# A nanobody against the plasmid stabilization protein ParE

The target, ParE from Flavobacteriaceae: MSYNTVASSLANTSYLNNIEYLDLYWSEKEIVRFIKKTEAIISVLKEAPKTFKTWHVDTTIHCIEIEKQITLYYEIQENTVYLLLFFTNHQNPEKLQELLLG

The starting nanobody: QVQLQESGGGLVQPGGSLRLSCAASGSIAEDYRMGWYRQTPGNQRELVATIGSDGVTIYADSLKGRFTISRENAENTVYLQMNSLKPEDTAIYYCKYSDSENFDDSTDYWGQGTQVTVSS

Predicted complex (target, then binder):
């Protein structure tokens, strides 16, 4: 049984902000790799969203590192995967809890 | 239309190895993703590994290092090398093909499944 995927406003904004940020520091090849890996991970979530670990602060939220510095946070409700946030790991960890739990 | 032919399953002792293959035929997209998911009775399907036509791989964390997914360039065939097999790896392994990296617009196909049994 496949799951629907839905991105929150924060997930969409953080995704685009990460791409813009990476464009300042990474090559085009590295940005394309991040985009492709994100797509690959979402494809997995449609079939097996419980595969990736839970976040230690709130175990109803799952997380997966896409690149060394960017982590996707998501949750599962019934037959839907809600993408919550693409977090740039160099940011303050307290910012992460504020964004997700707020 | 895409057809998937899975092979390579069977009975193996703990610590043994198996190699699964999945060949895709029919209307194969230029960009696609193939891989395996596994399932035991009464449980939800879980990721094993996937690989895209671009070579990007995703593995279940618990299987990384023991299982390796690879792709045959010319034949739209993927292979799963399973080493150091354990009884908990016993499951039906299903090949999946997805023809697009479009999140909401992909067409997915599933193989019939191949039984892998790890026991003495």

The site centers on a ParE helix that offers nonpolar A40, I41 and V44 alongside charged K46 and E47. Both the framework and the CDR loops of the nanobody lie against it. Residues are numbered sequentially along each chain, not by an antibody scheme. All structures and outcomes here come from a predictive model, not from an assay.

## The CDR2 and CDR3 loops

The first mutant combines I58F, E101Y and N102Q. Binder I58 rests on target K37, A40, I41 and V44, while binder E101 grazes target E39 and N102 has no lasting partner. Incorporating these replacements is predicted to reduce affinity. F58 gains target F52 but loses A40, and the other two form nothing new. The ring may fit poorly, though its effect is not isolated here.

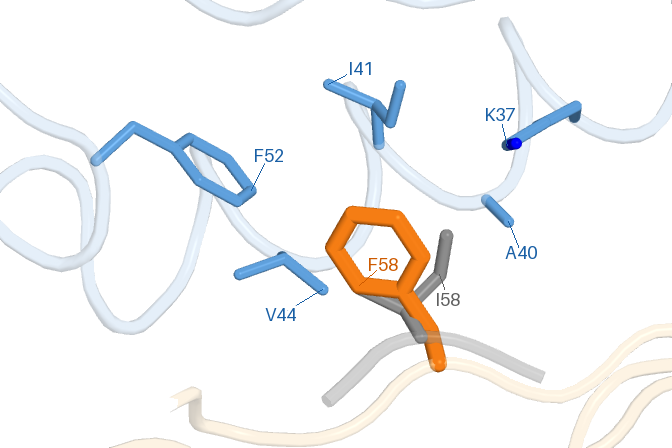
I58F beside target K37, A40, I41, V44 and F52, with the old side chain gray, the new one orange and target residues blue. Each close-up shows one of several predicted models, with close polar atoms joined by dashes; a bond that most other predictions lack is treated as absent in the text.

The next mutant carries V56A, S98E and F103L. Binder V56 touches target K37, S98 has no stable contact, and F103 lies on target I42 with a backbone hydrogen bond to K46. Per the model, this set probably boosts affinity, and it becomes the best design so far. A56 lets go of target K37, E98 hydrogen-bonds to target S43, and L103 shifts to target E39 while keeping the backbone bond. Glutamate's longer reach may help, but the three replacements share the credit.

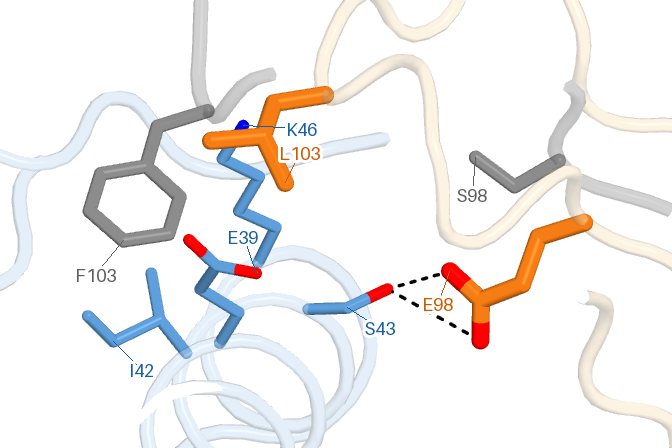
F103L and S98E with target E39, I42, S43 and K46.

On that background come I58V, E98D and S100M. Binder I58 now touches target A40, I41 and F52, E98 bonds to target S43, and S100 brushes target E39. The modeled combination appears to impair binding severely, and the nanobody can no longer be placed reliably. Shortening two contacting side chains at once is a plausible cause.

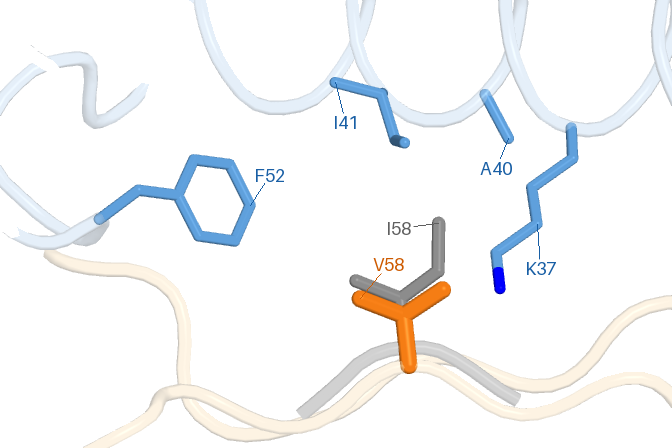
I58V overlaid on the earlier design's pose, with target K37, A40, I41 and F52.

D54N removes a charge from a binder CDR2 residue with no persistent target contact. Incorporating it is expected to reduce affinity. N54 finds no partner either. Elsewhere, binder L47 loses a backbone hydrogen bond to target T51 and binder L103 leaves target E39, but nothing local explains the decline.

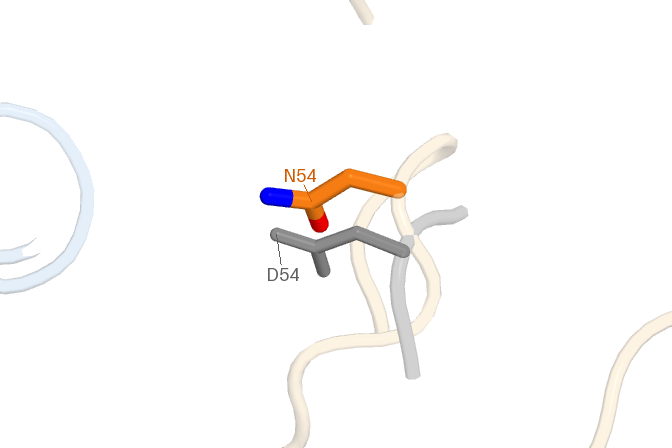
D54N, with no target residue close enough to draw.

Another mutant joins D31G, I58L and Y59L. Binder D31, in CDR1, forms a salt bridge with target K36, I58 covers the nonpolar patch, and Y59 skims target F52. Per the model, these replacements probably lower affinity. G31 cannot keep the bridge, L58 trades target F52 for V44, and L59 makes no lasting contact. The lost charge pair, the altered packing or both could be responsible.

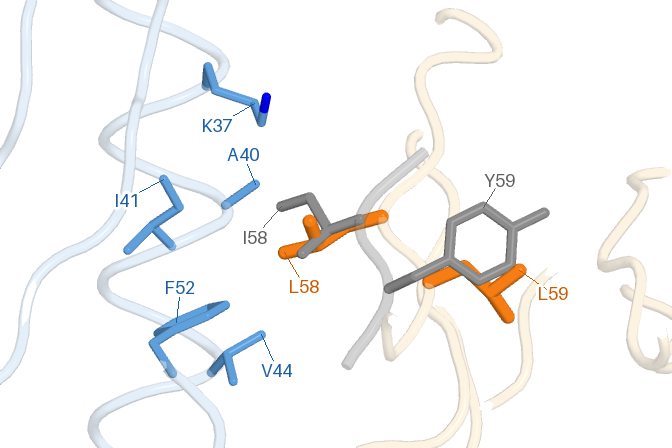
I58L and Y59L with target K37, A40, I41, V44 and F52.

L103F restores the original ring where the binder's leucine touches target E39 and bonds through its backbone to K46. What is modeled is this reversal alone, and it appears to leave binding unaffected, so leucine stays. F103 keeps the E39 contact without the backbone bond. The earlier gain therefore probably owes more to S98E, V56A or both.

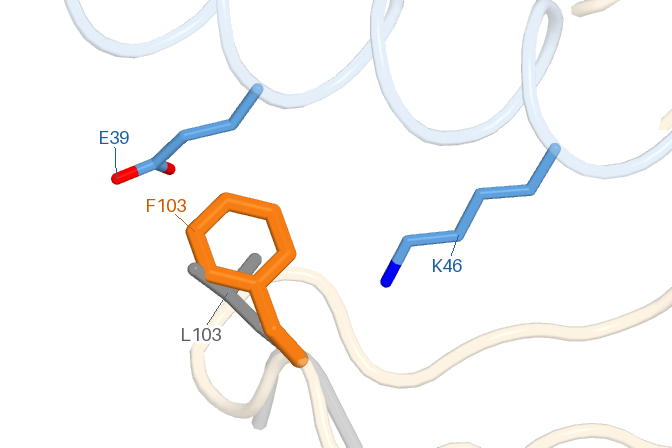
L103F with target E39 and K46.

## The polar and nonpolar faces of the helix

K96Y replaces a lysine at the base of the binder's CDR3 that hydrogen-bonds to target S43 and forms a salt bridge with target E47. Incorporating it is predicted to reduce affinity sharply. The nanobody docks differently, with Y96 against target W26 and hydrogen-bonded to E30. These new contacts apparently cannot make up for leaving the original arrangement.

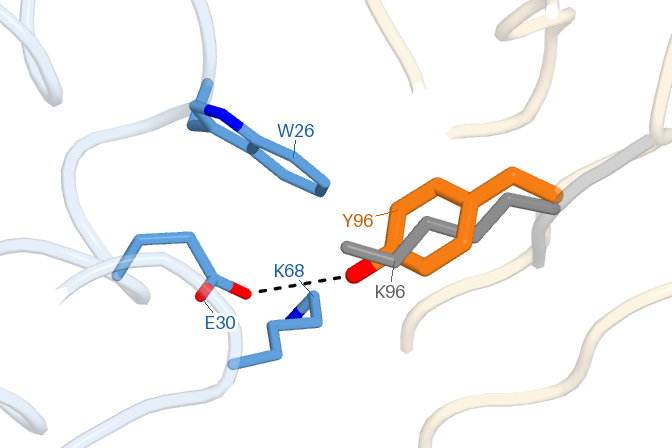
K96Y with target W26, E30 and K68, the old binder overlaid on the new pose.

The following mutant has R33E, K96Q and S100G. Binder R33 leans on target A40, K96 engages target S43 and E47, and S100 lies at the edge of target E39. Per the model, the set probably lowers affinity greatly, and no dependable docking emerges. Two positive charges vanish and a negative one appears near target E39 and E47, which may make the surfaces electrostatically incompatible.

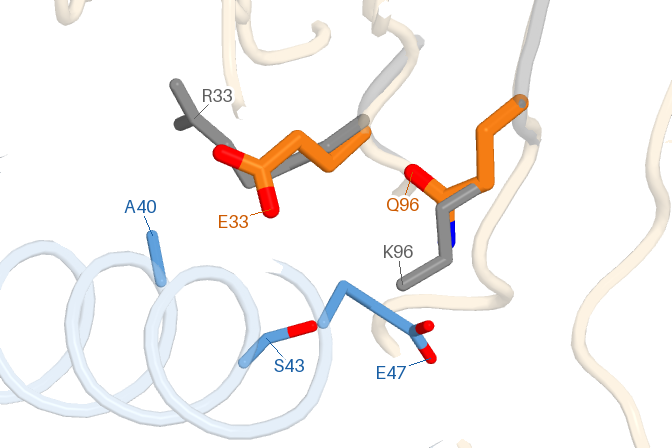
R33E and K96Q overlaid on the earlier design's pose, with target A40, S43 and E47.

I58F now comes alone, replacing the binder isoleucine that sits on target A40, I41 and F52. In the model, it appears to impair binding severely. F58 reaches target K37 and V44 but again loses A40, and the hydrogen bonds from binder L47 to target T51 and binder K96 to target S43 disappear. The bulky ring probably nudges neighboring contacts out of register, so touching more residues does not mean fitting better.

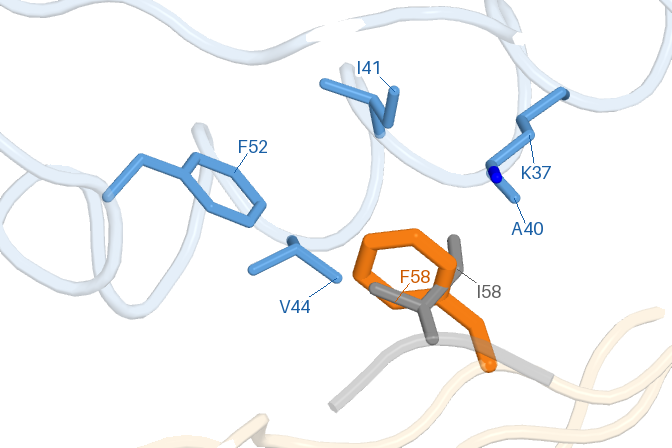
I58F with target K37, A40, I41, V44 and F52.

K96Q by itself puts a neutral amide in place of the binder amine that engages target S43 and E47. Incorporating it is expected to reduce affinity sharply. Q96 only grazes target E47. Since glutamine is also long and polar, the result suggests that the positive charge is what matters.

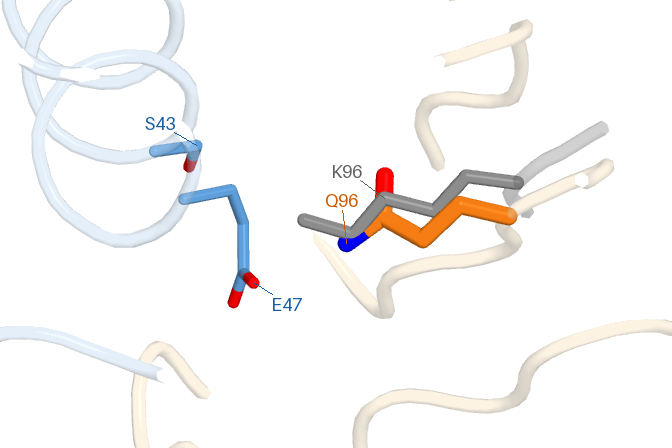
K96Q with target S43 and E47.

D31Y, R33F and I58V together alter the binder's salt bridge to target K36, its arginine on target A40 and its isoleucine on the nonpolar patch. Per the model, they probably lower affinity greatly. Y31 lies against target K36, F33 against target E39 and A40, and V58 loses target I41 while gaining K37 and V44. Several hydrogen bonds elsewhere also go. Aromatic packing may be a poor substitute for charge here, although the valine could contribute.

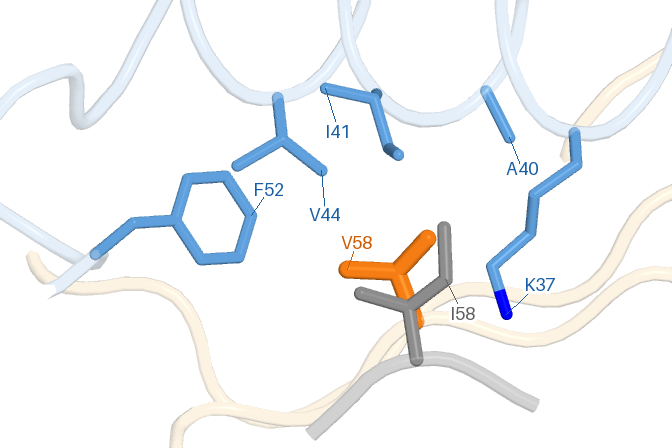
I58V with target K37, A40, I41, V44 and F52.

K96S exchanges the binder's link to target S43 and E47 for a short hydroxyl side chain. The modeled replacement appears to impair binding severely, leaving the nanobody's position uncertain. Serine has neither the reach nor the charge to pair with target E47 as lysine does.

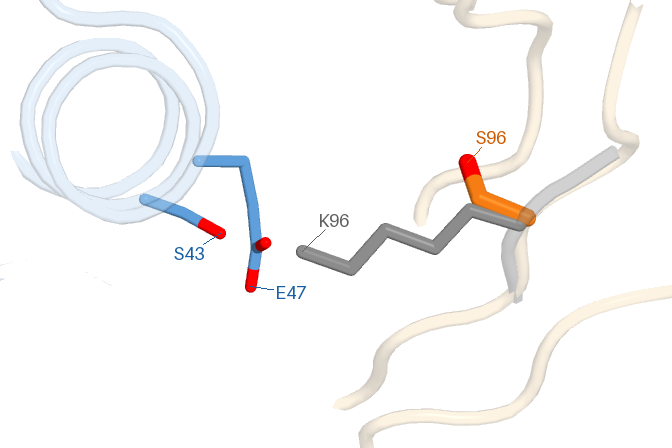
K96S overlaid on the earlier design's pose, with target S43 and E47.

K96L offers the same target residues, S43 and E47, a hydrocarbon side chain. Incorporating it is predicted to reduce affinity sharply, again without a trustworthy placement. Aromatic, amide, hydroxyl and aliphatic substitutes all fare poorly, which points to the salt bridge as an anchor.

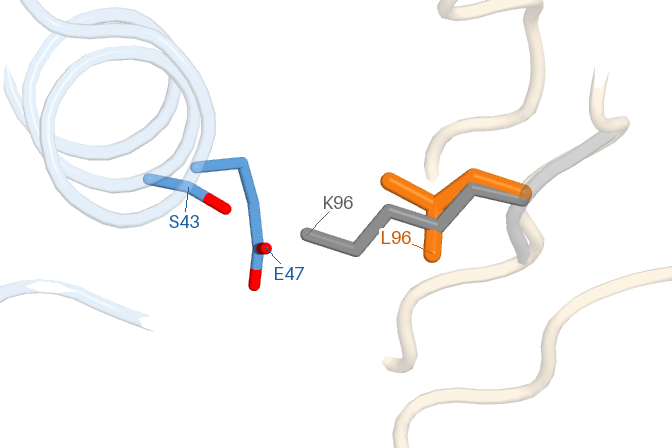
K96L overlaid on the earlier design's pose, with target S43 and E47.

## The rim of the interface

E101K reverses the charge of a binder CDR3 residue that has no stable contact with ParE. Per the model, it probably does not alter affinity, and it is not kept. K101 is equally unengaged, presumably facing solvent.

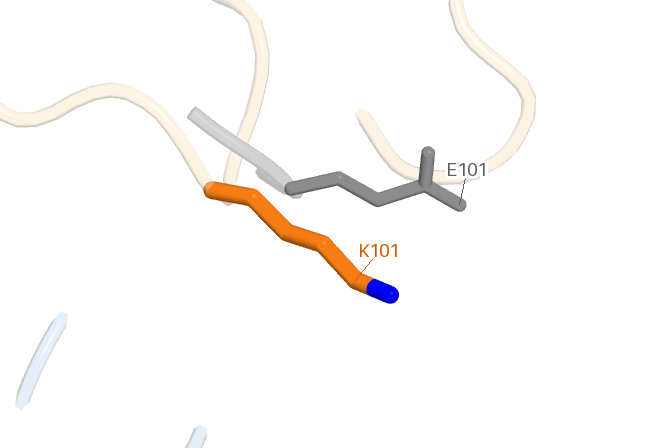
E101K, with no target residue close enough to draw.

D108H replaces a binder aspartate that sits near the like charge of target E47. As modeled, it appears to leave binding unaffected, so aspartate remains. H108 has no lasting partner, and binder L103 loses its contacts with target E39 and K46. Any relief from repulsion may be small, or offset by those losses.

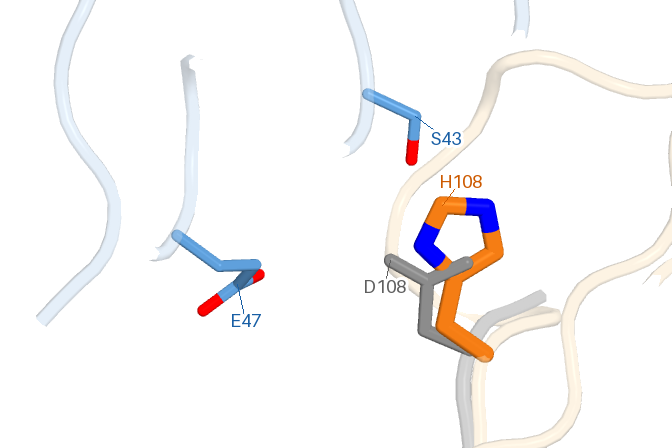
D108H with target S43 and E47.

D104F puts an aromatic ring on a binder CDR3 position with no persistent contact. Incorporating it is predicted to boost affinity, and this mutant becomes the best design so far. F104 settles against T5, A7 and L83 on the target's strands, and binder L103 gains target Y15 and T38. The backbone hydrogen bonds to target T51 and K46 are lost, but burying this largely nonpolar surface probably outweighs them.

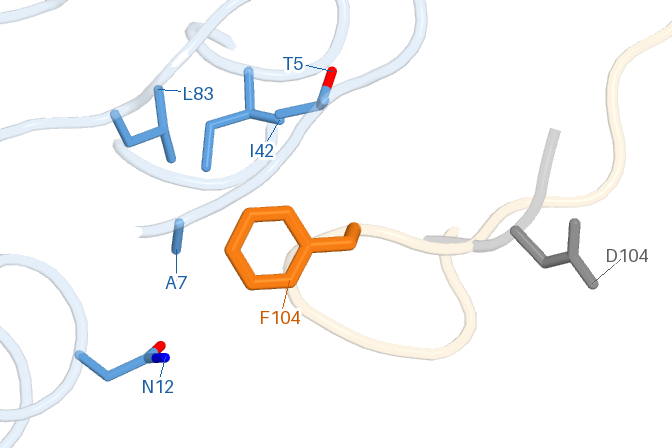
D104F with target T5, A7, N12, I42 and L83, the old binder overlaid on the new pose.

D54N returns on this background, where the binder's aspartate lightly touches target K36. Per the model, it probably does not alter affinity, and it is not adopted. N54 has no stable partner, and binder R45 loses its salt bridge to target E47. The contacts do not explain why the earlier penalty is absent.

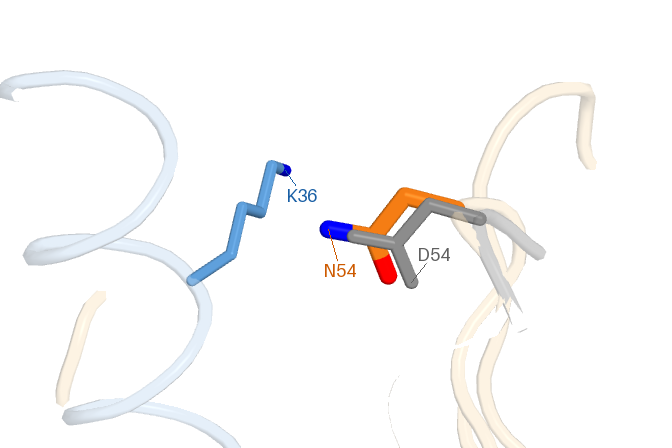
D54N with target K36.

## The interface as a whole

The best design overall carries V56A, S98E, F103L and D104F. Its predicted binding is far better than that of the starting nanobody, and the model places it with confidence.

Its sequence: QVQLQESGGGLVQPGGSLRLSCAASGSIAEDYRMGWYRQTPGNQRELVATIGSDGATIYADSLKGRFTISRENAENTVYLQMNSLKPEDTAIYYCKYEDSENLFDSTDYWGQGTQVTVSS

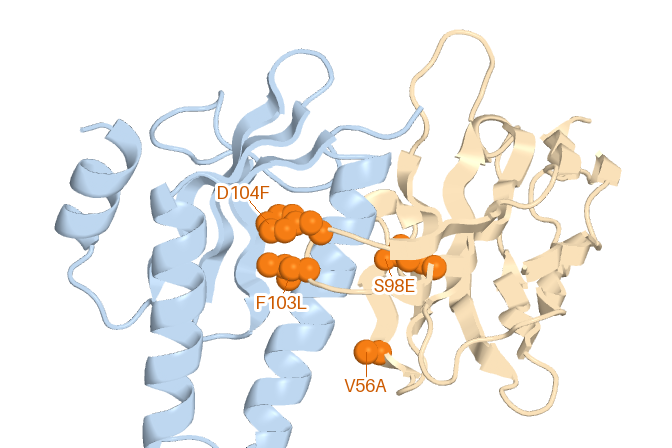
The final complex, with the target pale blue, the binder pale orange and the side chains that differ from the start as orange spheres.

The predictions favor a binder that pairs a charged anchor with well-fitted nonpolar packing. Lysine at binder position 96, opposite target E47, has the strongest support. Isoleucine at binder 58 suits target A40, I41 and V44, and phenylalanine at binder 104 extends the interface onto target T5, A7 and L83. Binder 103 accepts leucine or, in the one background tested, phenylalanine.

Binder E98 at target S43, D31 at target K36 and R33 at target A40 appear worth keeping, although each is changed only in combinations. The binder's framework residues Y37, Q44, R45, L47 and W110 also make contact but are untested.

The model argues against an uncharged side chain at binder 96 and an aromatic ring at 58. It also disfavors every combination containing valine or leucine at 58, and finds no gain in the charge changes tried at 54, 101 and 108.